Shaping a nanobody around a methionine on a DUF4242 protein

A methionine sits on a helix in the middle of this binding site, its greasy, flexible side chain within reach of two nanobody loops. The target is a DUF4242 domain-containing protein from Chloroflexota, possibly just one domain of it. Every structure and binding outcome here comes from a computer prediction, and none has been measured.

The target sequence: MPRFIAVHTLPYTEAQFMEMLKQPMPKPPRGVAWKQTYCSFADHKFFCEWESPDKEAIEQTFKAMNMPFEAIHPVRLFDVAKKKLEK

The starting nanobody: QVQLQESGGGLVQAGGSLRLSCAASGRSFVILRMGWYRQAPGKERELVATIYFWNGEEYADSVRGRFTIARDNAKNTVYLQMNSLNPEDTAVYYCNARAVAEGEEKPNDYWGQGTQVTVSS

Here is the predicted structure of the unmutated complex.
């Protein structure tokens, strides 16, 4: 499954972020899944890992969720400990 | 922190339309959900429509298909488009927002002062 990083600049505090996560969220399309997010509350930056068939499916999901973003990058993970680039 | 300003109420003939607006203002806040309640004389306040942070919408059965809620993120404003109005829609319409302001650890509910909608037959 292709992996992507979405980049957001958002002024959320931790409390605000945690509360927004409790709100009802639309189900993503088949094959589209939010996996995890690196949060930089101090810098107002959020880096969200997604699995998706393509970038456009993520863009459509963000429009449905009313979520602005700066960029969506296709990525692969390099595992330093294993010295392996994951597929 | 969050102030709600309503507009768009008034008198309309049955079958007509109105559009209510509610603008949220304040220093720094995240709106978790925002929408409209209404209260007719002698009745309890009831939910009309709500839009959630992730863009989900909820409607009372009595207005589904006739009323549409929408959001303008740039203005922190929600709109209620009310079509095919009938006299039973006559009520005071209150804007409600549940939000977390900067410095708060918990959400709070904020209410507008209400706007009168009167539908004549």

Numbering runs straight along each chain, with no antibody scheme. The methionine is target M20, on a helix with A15, Q16 and E19. Target Y12 lies in the loop before it, Q23 through P26 in the loop after, and A64 through M67 at the end of another helix. Each round changes the parent, the best design so far, and is compared with it.

Round 1 pairs F53P in CDR2 with E104K in CDR3. Binder F53 rests against target Y12, M20, Q23 and M67, while E104 only grazes target A15. The pair is worth a look, because it is predicted to impair binding. P53 keeps just M20 and Q23, and K104 stays peripheral. Proline may strain the loop, though the charge reversal could also matter.

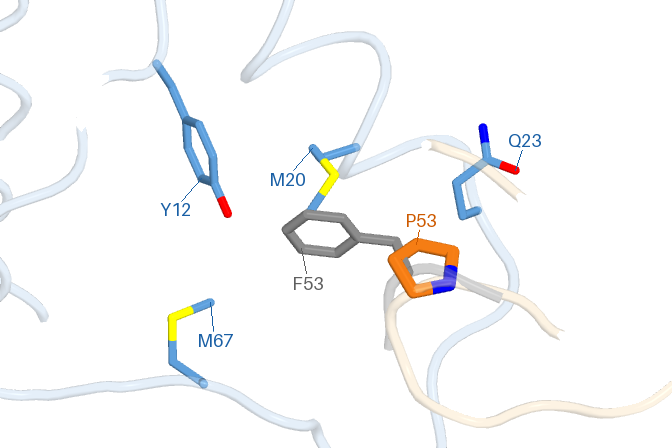
F53P with target Y12, M20, Q23 and M67, showing the old side chain in gray, the new in orange and target residues in blue. In every panel, a dashed line is a polar contact in that particular model; the discussion ignores those that don't recur across predictions.

Round 2 combines F53R with L32A in CDR1, where the leucine touches target E19, M20 and Q23. Checked in silico, this looks like a downgrade. R53 hydrogen bonds to target Y12, and binder R98 gains a salt bridge with target E19, but A32 loses M20 and R53 loses M67. The polar gains probably cannot repay the lost cover over the methionines.

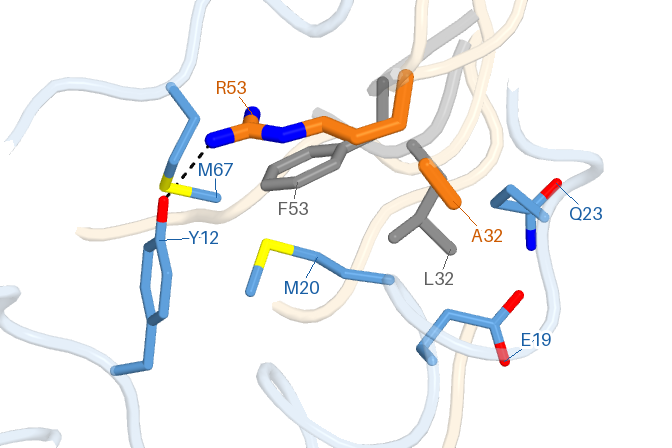
F53R and L32A with target Y12, E19, M20, Q23 and M67.

Round 3 brings Y52R in CDR2 and P107Y in CDR3. Binder Y52 leans on target P24, and P107 on target E19. Swap these in and the modelled binder ends up weaker. R52 keeps P24 and adds a hydrogen bond to target Q23, while Y107 hardly reaches E19. Losing the proline's fit or stiffness may outweigh the new bond.

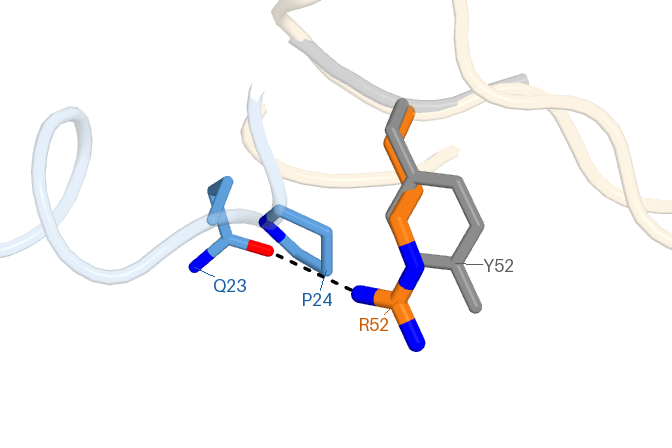
Y52R with target Q23 and P24.

Round 4 tries V30L in CDR1, where the valine meets target Y12 and Q16. The prediction is a binder neither tighter nor looser than the parent. L30 keeps both partners, but binder L32 slips off target M20 and binder F53 off target Y12. The larger side chain seems to jostle its neighbors for no net gain.

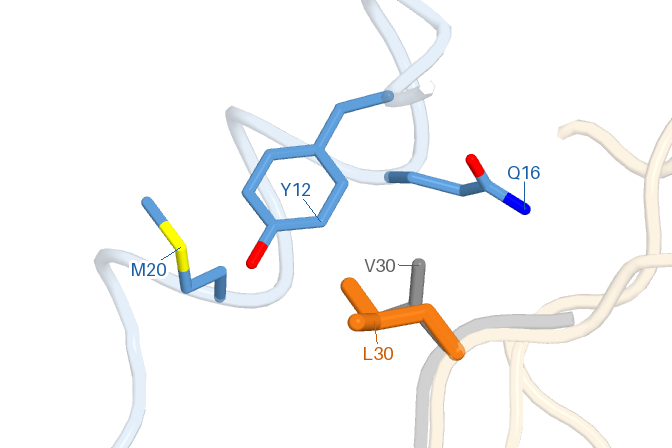
V30L with target Y12, Q16 and M20.

Round 5 makes V100M and E105Y in CDR3. Binder V100 touches target Q16 and E19, with a backbone hydrogen bond to Q16, and E105 brushes target A15. This one is worth a look, because it doesn't move predicted binding. M100 keeps the valine's contacts and adds A15, while Y105 finds no lasting partner. Extra reach alone is apparently not enough.

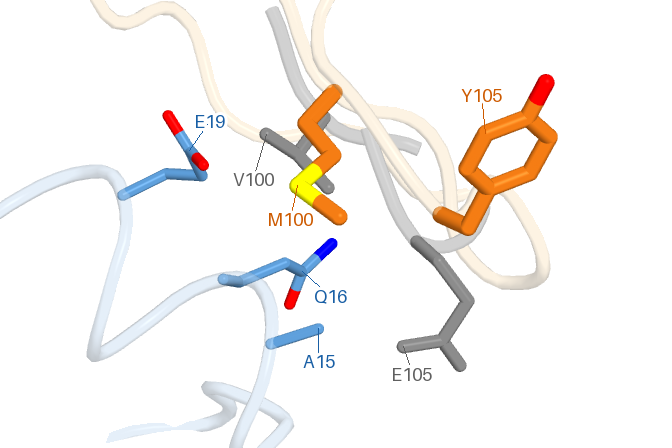
V100M and E105Y with target A15, Q16 and E19.

Round 6 tests F53I alone, replacing the ring that touches target Y12, M20, Q23 and M67. Run in silico, it looks like an upgrade, and it becomes the parent. I53 touches only M20 and Q23, binder V30 now reaches M20, and binder Y52 leaves target P24. A compact hydrophobe may fit the methionine well. V30's new contact cannot be the whole reason, since it also appears in rounds 1 and 2.

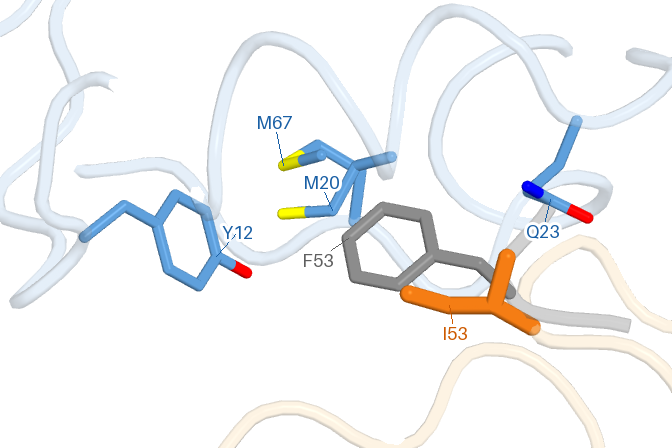
F53I with target Y12, M20, Q23 and M67.

Round 7 makes L32T and I53Q. Both old residues lie against target M20 and Q23, and L32 also meets E19. With these swapped in, the binder is predicted to end up far weaker. The model cannot place it reliably, so there are no contacts to read. Putting polar groups on both positions beside M20 plausibly spoils the hydrophobic center.

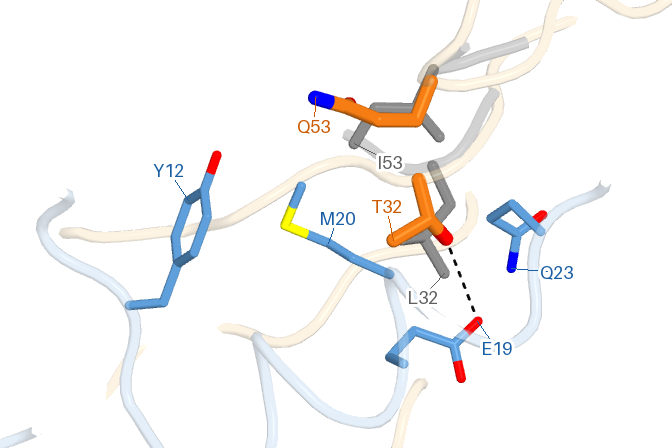
L32T and I53Q with target Y12, E19, M20 and Q23.

Round 8 pairs F29T in CDR1 with I53Y. Binder F29 skims target Q16, and I53 sits on target M20 and Q23. The pair likely leaves predicted binding neither tighter nor looser. Y53 recovers target Y12 and M67 and hydrogen bonds to Y12, while binder V30 loses M20 and T29 stays marginal. A ring can evidently work at 53, at least in this pairing.

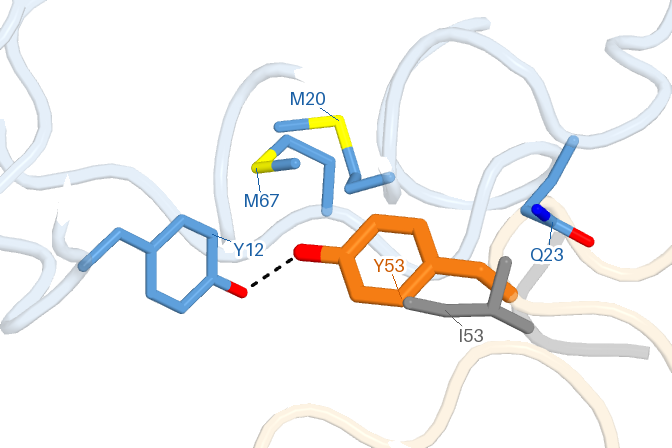
I53Y with target Y12, M20, Q23 and M67.

Round 9 makes V100I and G103D in CDR3. Binder V100 still holds target Q16 and E19, and G103 has no settled contact. These merit a look, because they improve predicted binding, and both carry forward. I100 keeps the backbone bond and adds target A15, binder Y52 returns to target P24, and D103 stays off the target. Methionine also reached A15 without a gain, so isoleucine's branched shape or an indirect effect of the aspartate may be responsible.

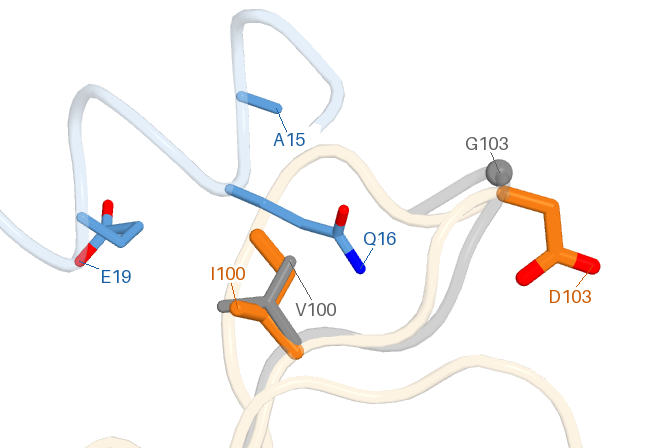
V100I and G103D with target A15, Q16 and E19.

Round 10 tries F29Y and I100Y. Binder F29 is at the fringe of target Q16, while I100 spans target A15, Q16 and E19. Checked in silico, this looks like a large downgrade. Y100 loses A15 and the backbone bond, and Y29 drifts clear. Binder V30 also lets go of target Q16 and M20, and P107 of target E19, suggesting that both loops are unseated from the helix.

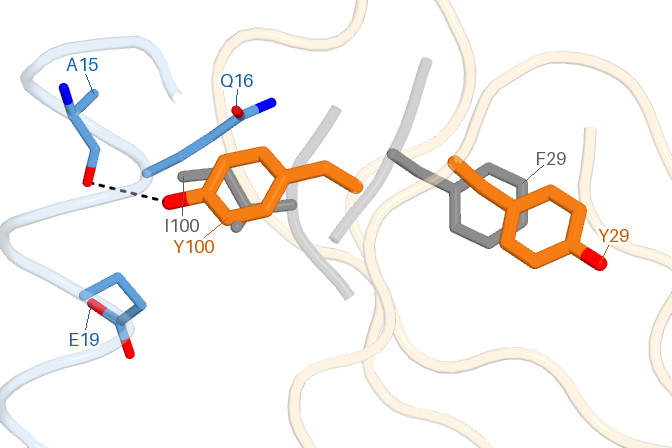
I100Y and F29Y with target A15, Q16 and E19.

Round 11 combines I53G and N55Y in CDR2. Binder I53 covers target M20 and Q23, and N55 hydrogen bonds to the backbone of target A64. Swap them in and the computed binding ends up much weaker. G53 only brushes target M65 and N66, while Y55 lands on target P24. The loop appears to have shifted, abandoning both earlier holds.

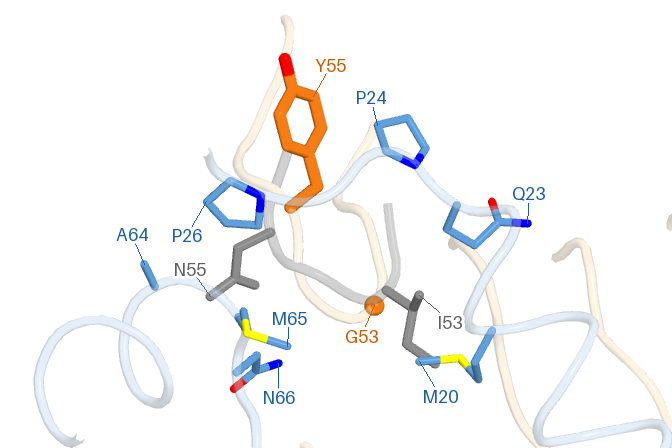
N55Y and I53G with target M20, Q23, P24, P26, A64, M65 and N66.

Round 12 tests G56N, at a CDR2 position with no consistent target contact. In the model, it makes the binder neither tighter nor looser. N56 reaches target P24, M25 and P26, but this nonpolar stretch probably offers an amide little reward.

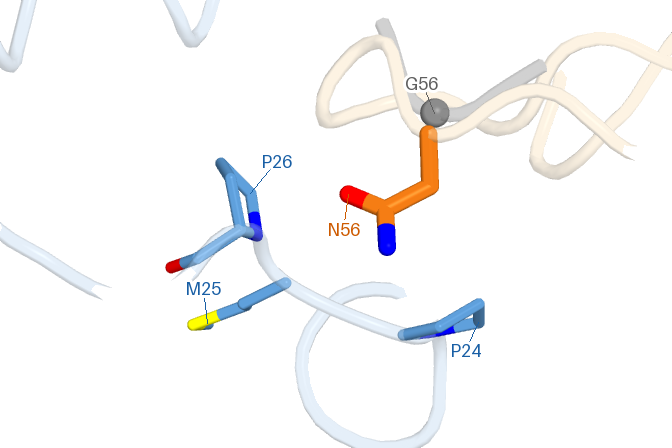
G56N with target P24, M25 and P26.

Round 13 makes W54F and I100F. Binder W54 in CDR2 touches target M20, Q23, P24, M25, M65 and M67 and hydrogen bonds to the M20 backbone, while I100 lies along target A15, Q16 and E19. The pair is worth a look, because predicted binding barely moves. Both positions lose their hydrogen bonds, but F54 keeps the methionines and F100 keeps its packing partners. Nonpolar contact may matter more here than either bond.

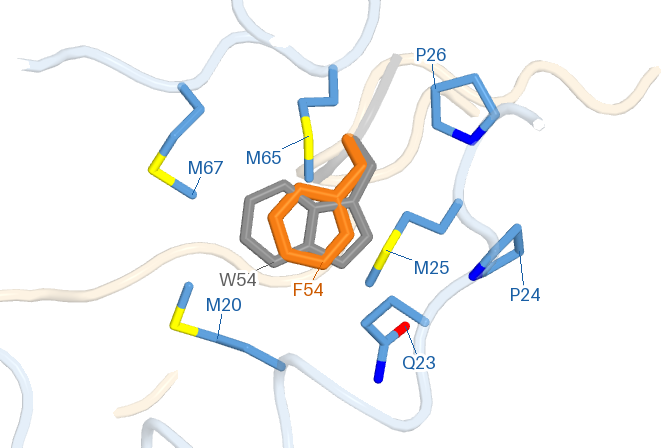
W54F with target M20, Q23, P24, M25, P26, M65 and M67.

Round 14 tries N55W, replacing the asparagine bonded to the backbone of target A64. Checked in silico, it looks like a downgrade. W55 still makes that bond, so the contacts leave the drop unexplained. The bulky ring may simply suit this edge poorly.

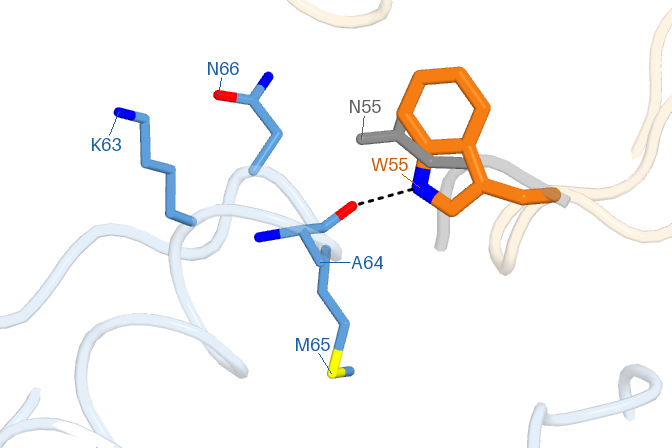
N55W with target K63, A64, M65 and N66.

Round 15 pairs L32H with E105I. Binder L32 rests on target E19, M20 and Q23, and E105 grazes target A15. Swap these in and the predicted binder ends up far weaker, with no dependable placement on the target. The polar histidine beside M20 is the likelier cause, though it is not tested alone.

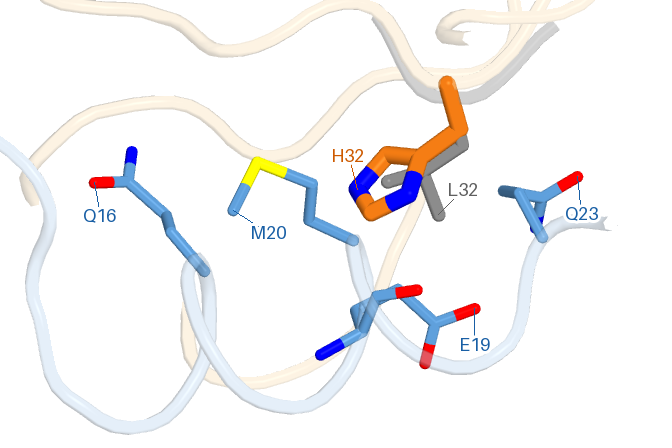
L32H with target Q16, E19, M20 and Q23.

Round 16 tests V30S, where the valine now meets target Y12, Q16 and M20. By the prediction, it likely makes a looser binder than the parent. S30 only skims those residues, so the small polar side chain seems to leave a hydrophobic corner underfilled.

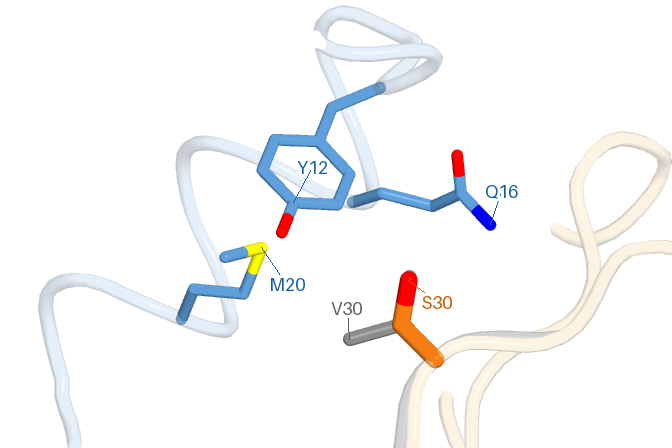
V30S with target Y12, Q16 and M20.

Round 17 makes F29Q in CDR1 and A101G in CDR3, both at positions that barely reach target Q16. They deserve a look, because they improve predicted binding, and both join the parent. The new residues remain marginal, but the backbone of binder S28 gains a hydrogen bond to Q16. Either change could be letting the loops settle differently.

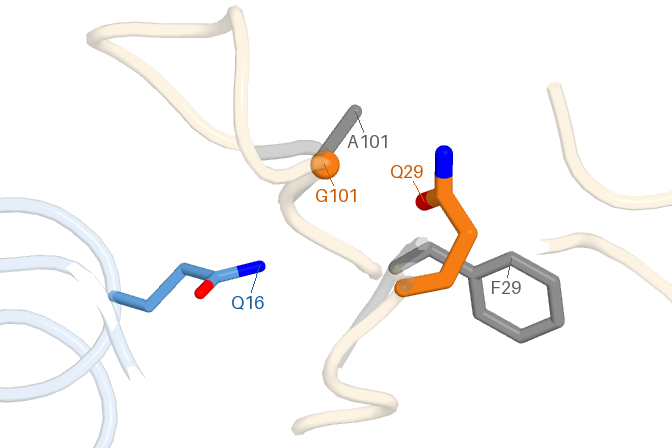
F29Q and A101G with target Q16.

Round 18 tries I31V, at a CDR1 residue with no regular target contact. In silico, it looks like a wash. V31 also stays clear of the target, which fits a small trim away from the interface.

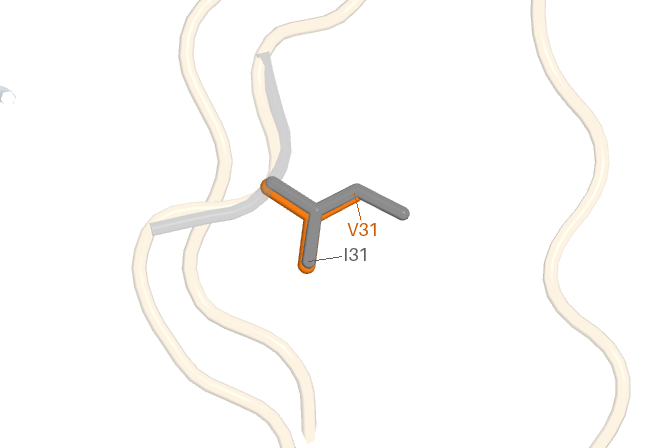
I31V, with no target residue close enough to draw.

Round 19 combines V30I and E104Y. Binder V30 touches target Y12, Q16 and M20, and E104 brushes target A15. Swap them in and the modelled binder ends up weaker. Both new residues keep the same contacts, which therefore explain nothing, and either change could be the cause.

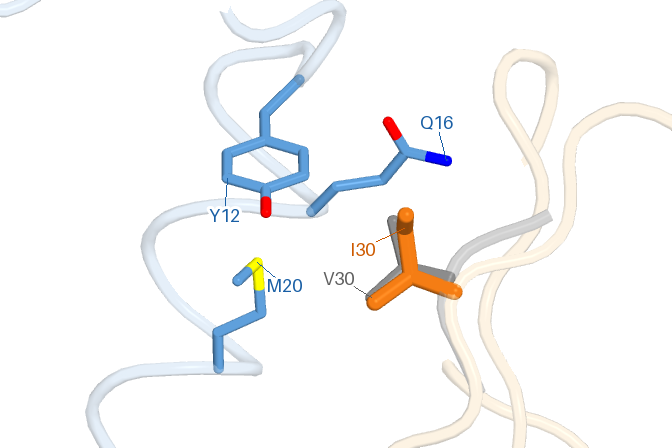
V30I with target Y12, Q16 and M20.

The best design is the one from round 17, carrying F29Q, F53I, V100I, A101G and G103D. It is predicted to bind far better than the start, with a confidently modelled interface.

Its sequence: QVQLQESGGGLVQAGGSLRLSCAASGRSQVILRMGWYRQAPGKERELVATIYIWNGEEYADSVRGRFTIARDNAKNTVYLQMNSLNPEDTAVYYCNARAIGEDEEKPNDYWGQGTQVTVSS

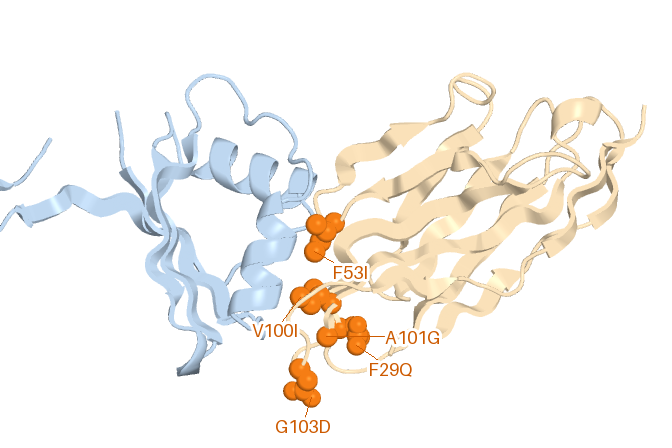
The final complex, with the target pale blue, the binder pale orange and the side chains that differ from the start as orange spheres.

For this target, the predictions favor hydrophobic cover around M20, supplied by binder positions 30, 32, 53 and 54. Valine suits 30, with leucine tolerated and serine disfavored. Leucine is the choice at 32, where every replacement comes in a losing pair. Isoleucine suits 53, with tyrosine a possible alternative. Position 54 does well with an aromatic ring against target M20, M25, M65 and M67.

Around that center, the predictions favor a hydrophobe such as isoleucine at binder 100, lying along target A15, Q16 and E19, and asparagine at 55 beside target A64. The best design also has binder Y52 on target P24, P107 on target E19, and hydrogen bonds from binder S28 to target Q16 and from framework N73 to target N66. The computed results argue against bulky rings at 55, against tiny or strongly polar side chains at 30, 32 and 53, and against trading cover over the methionines for extra polar contacts.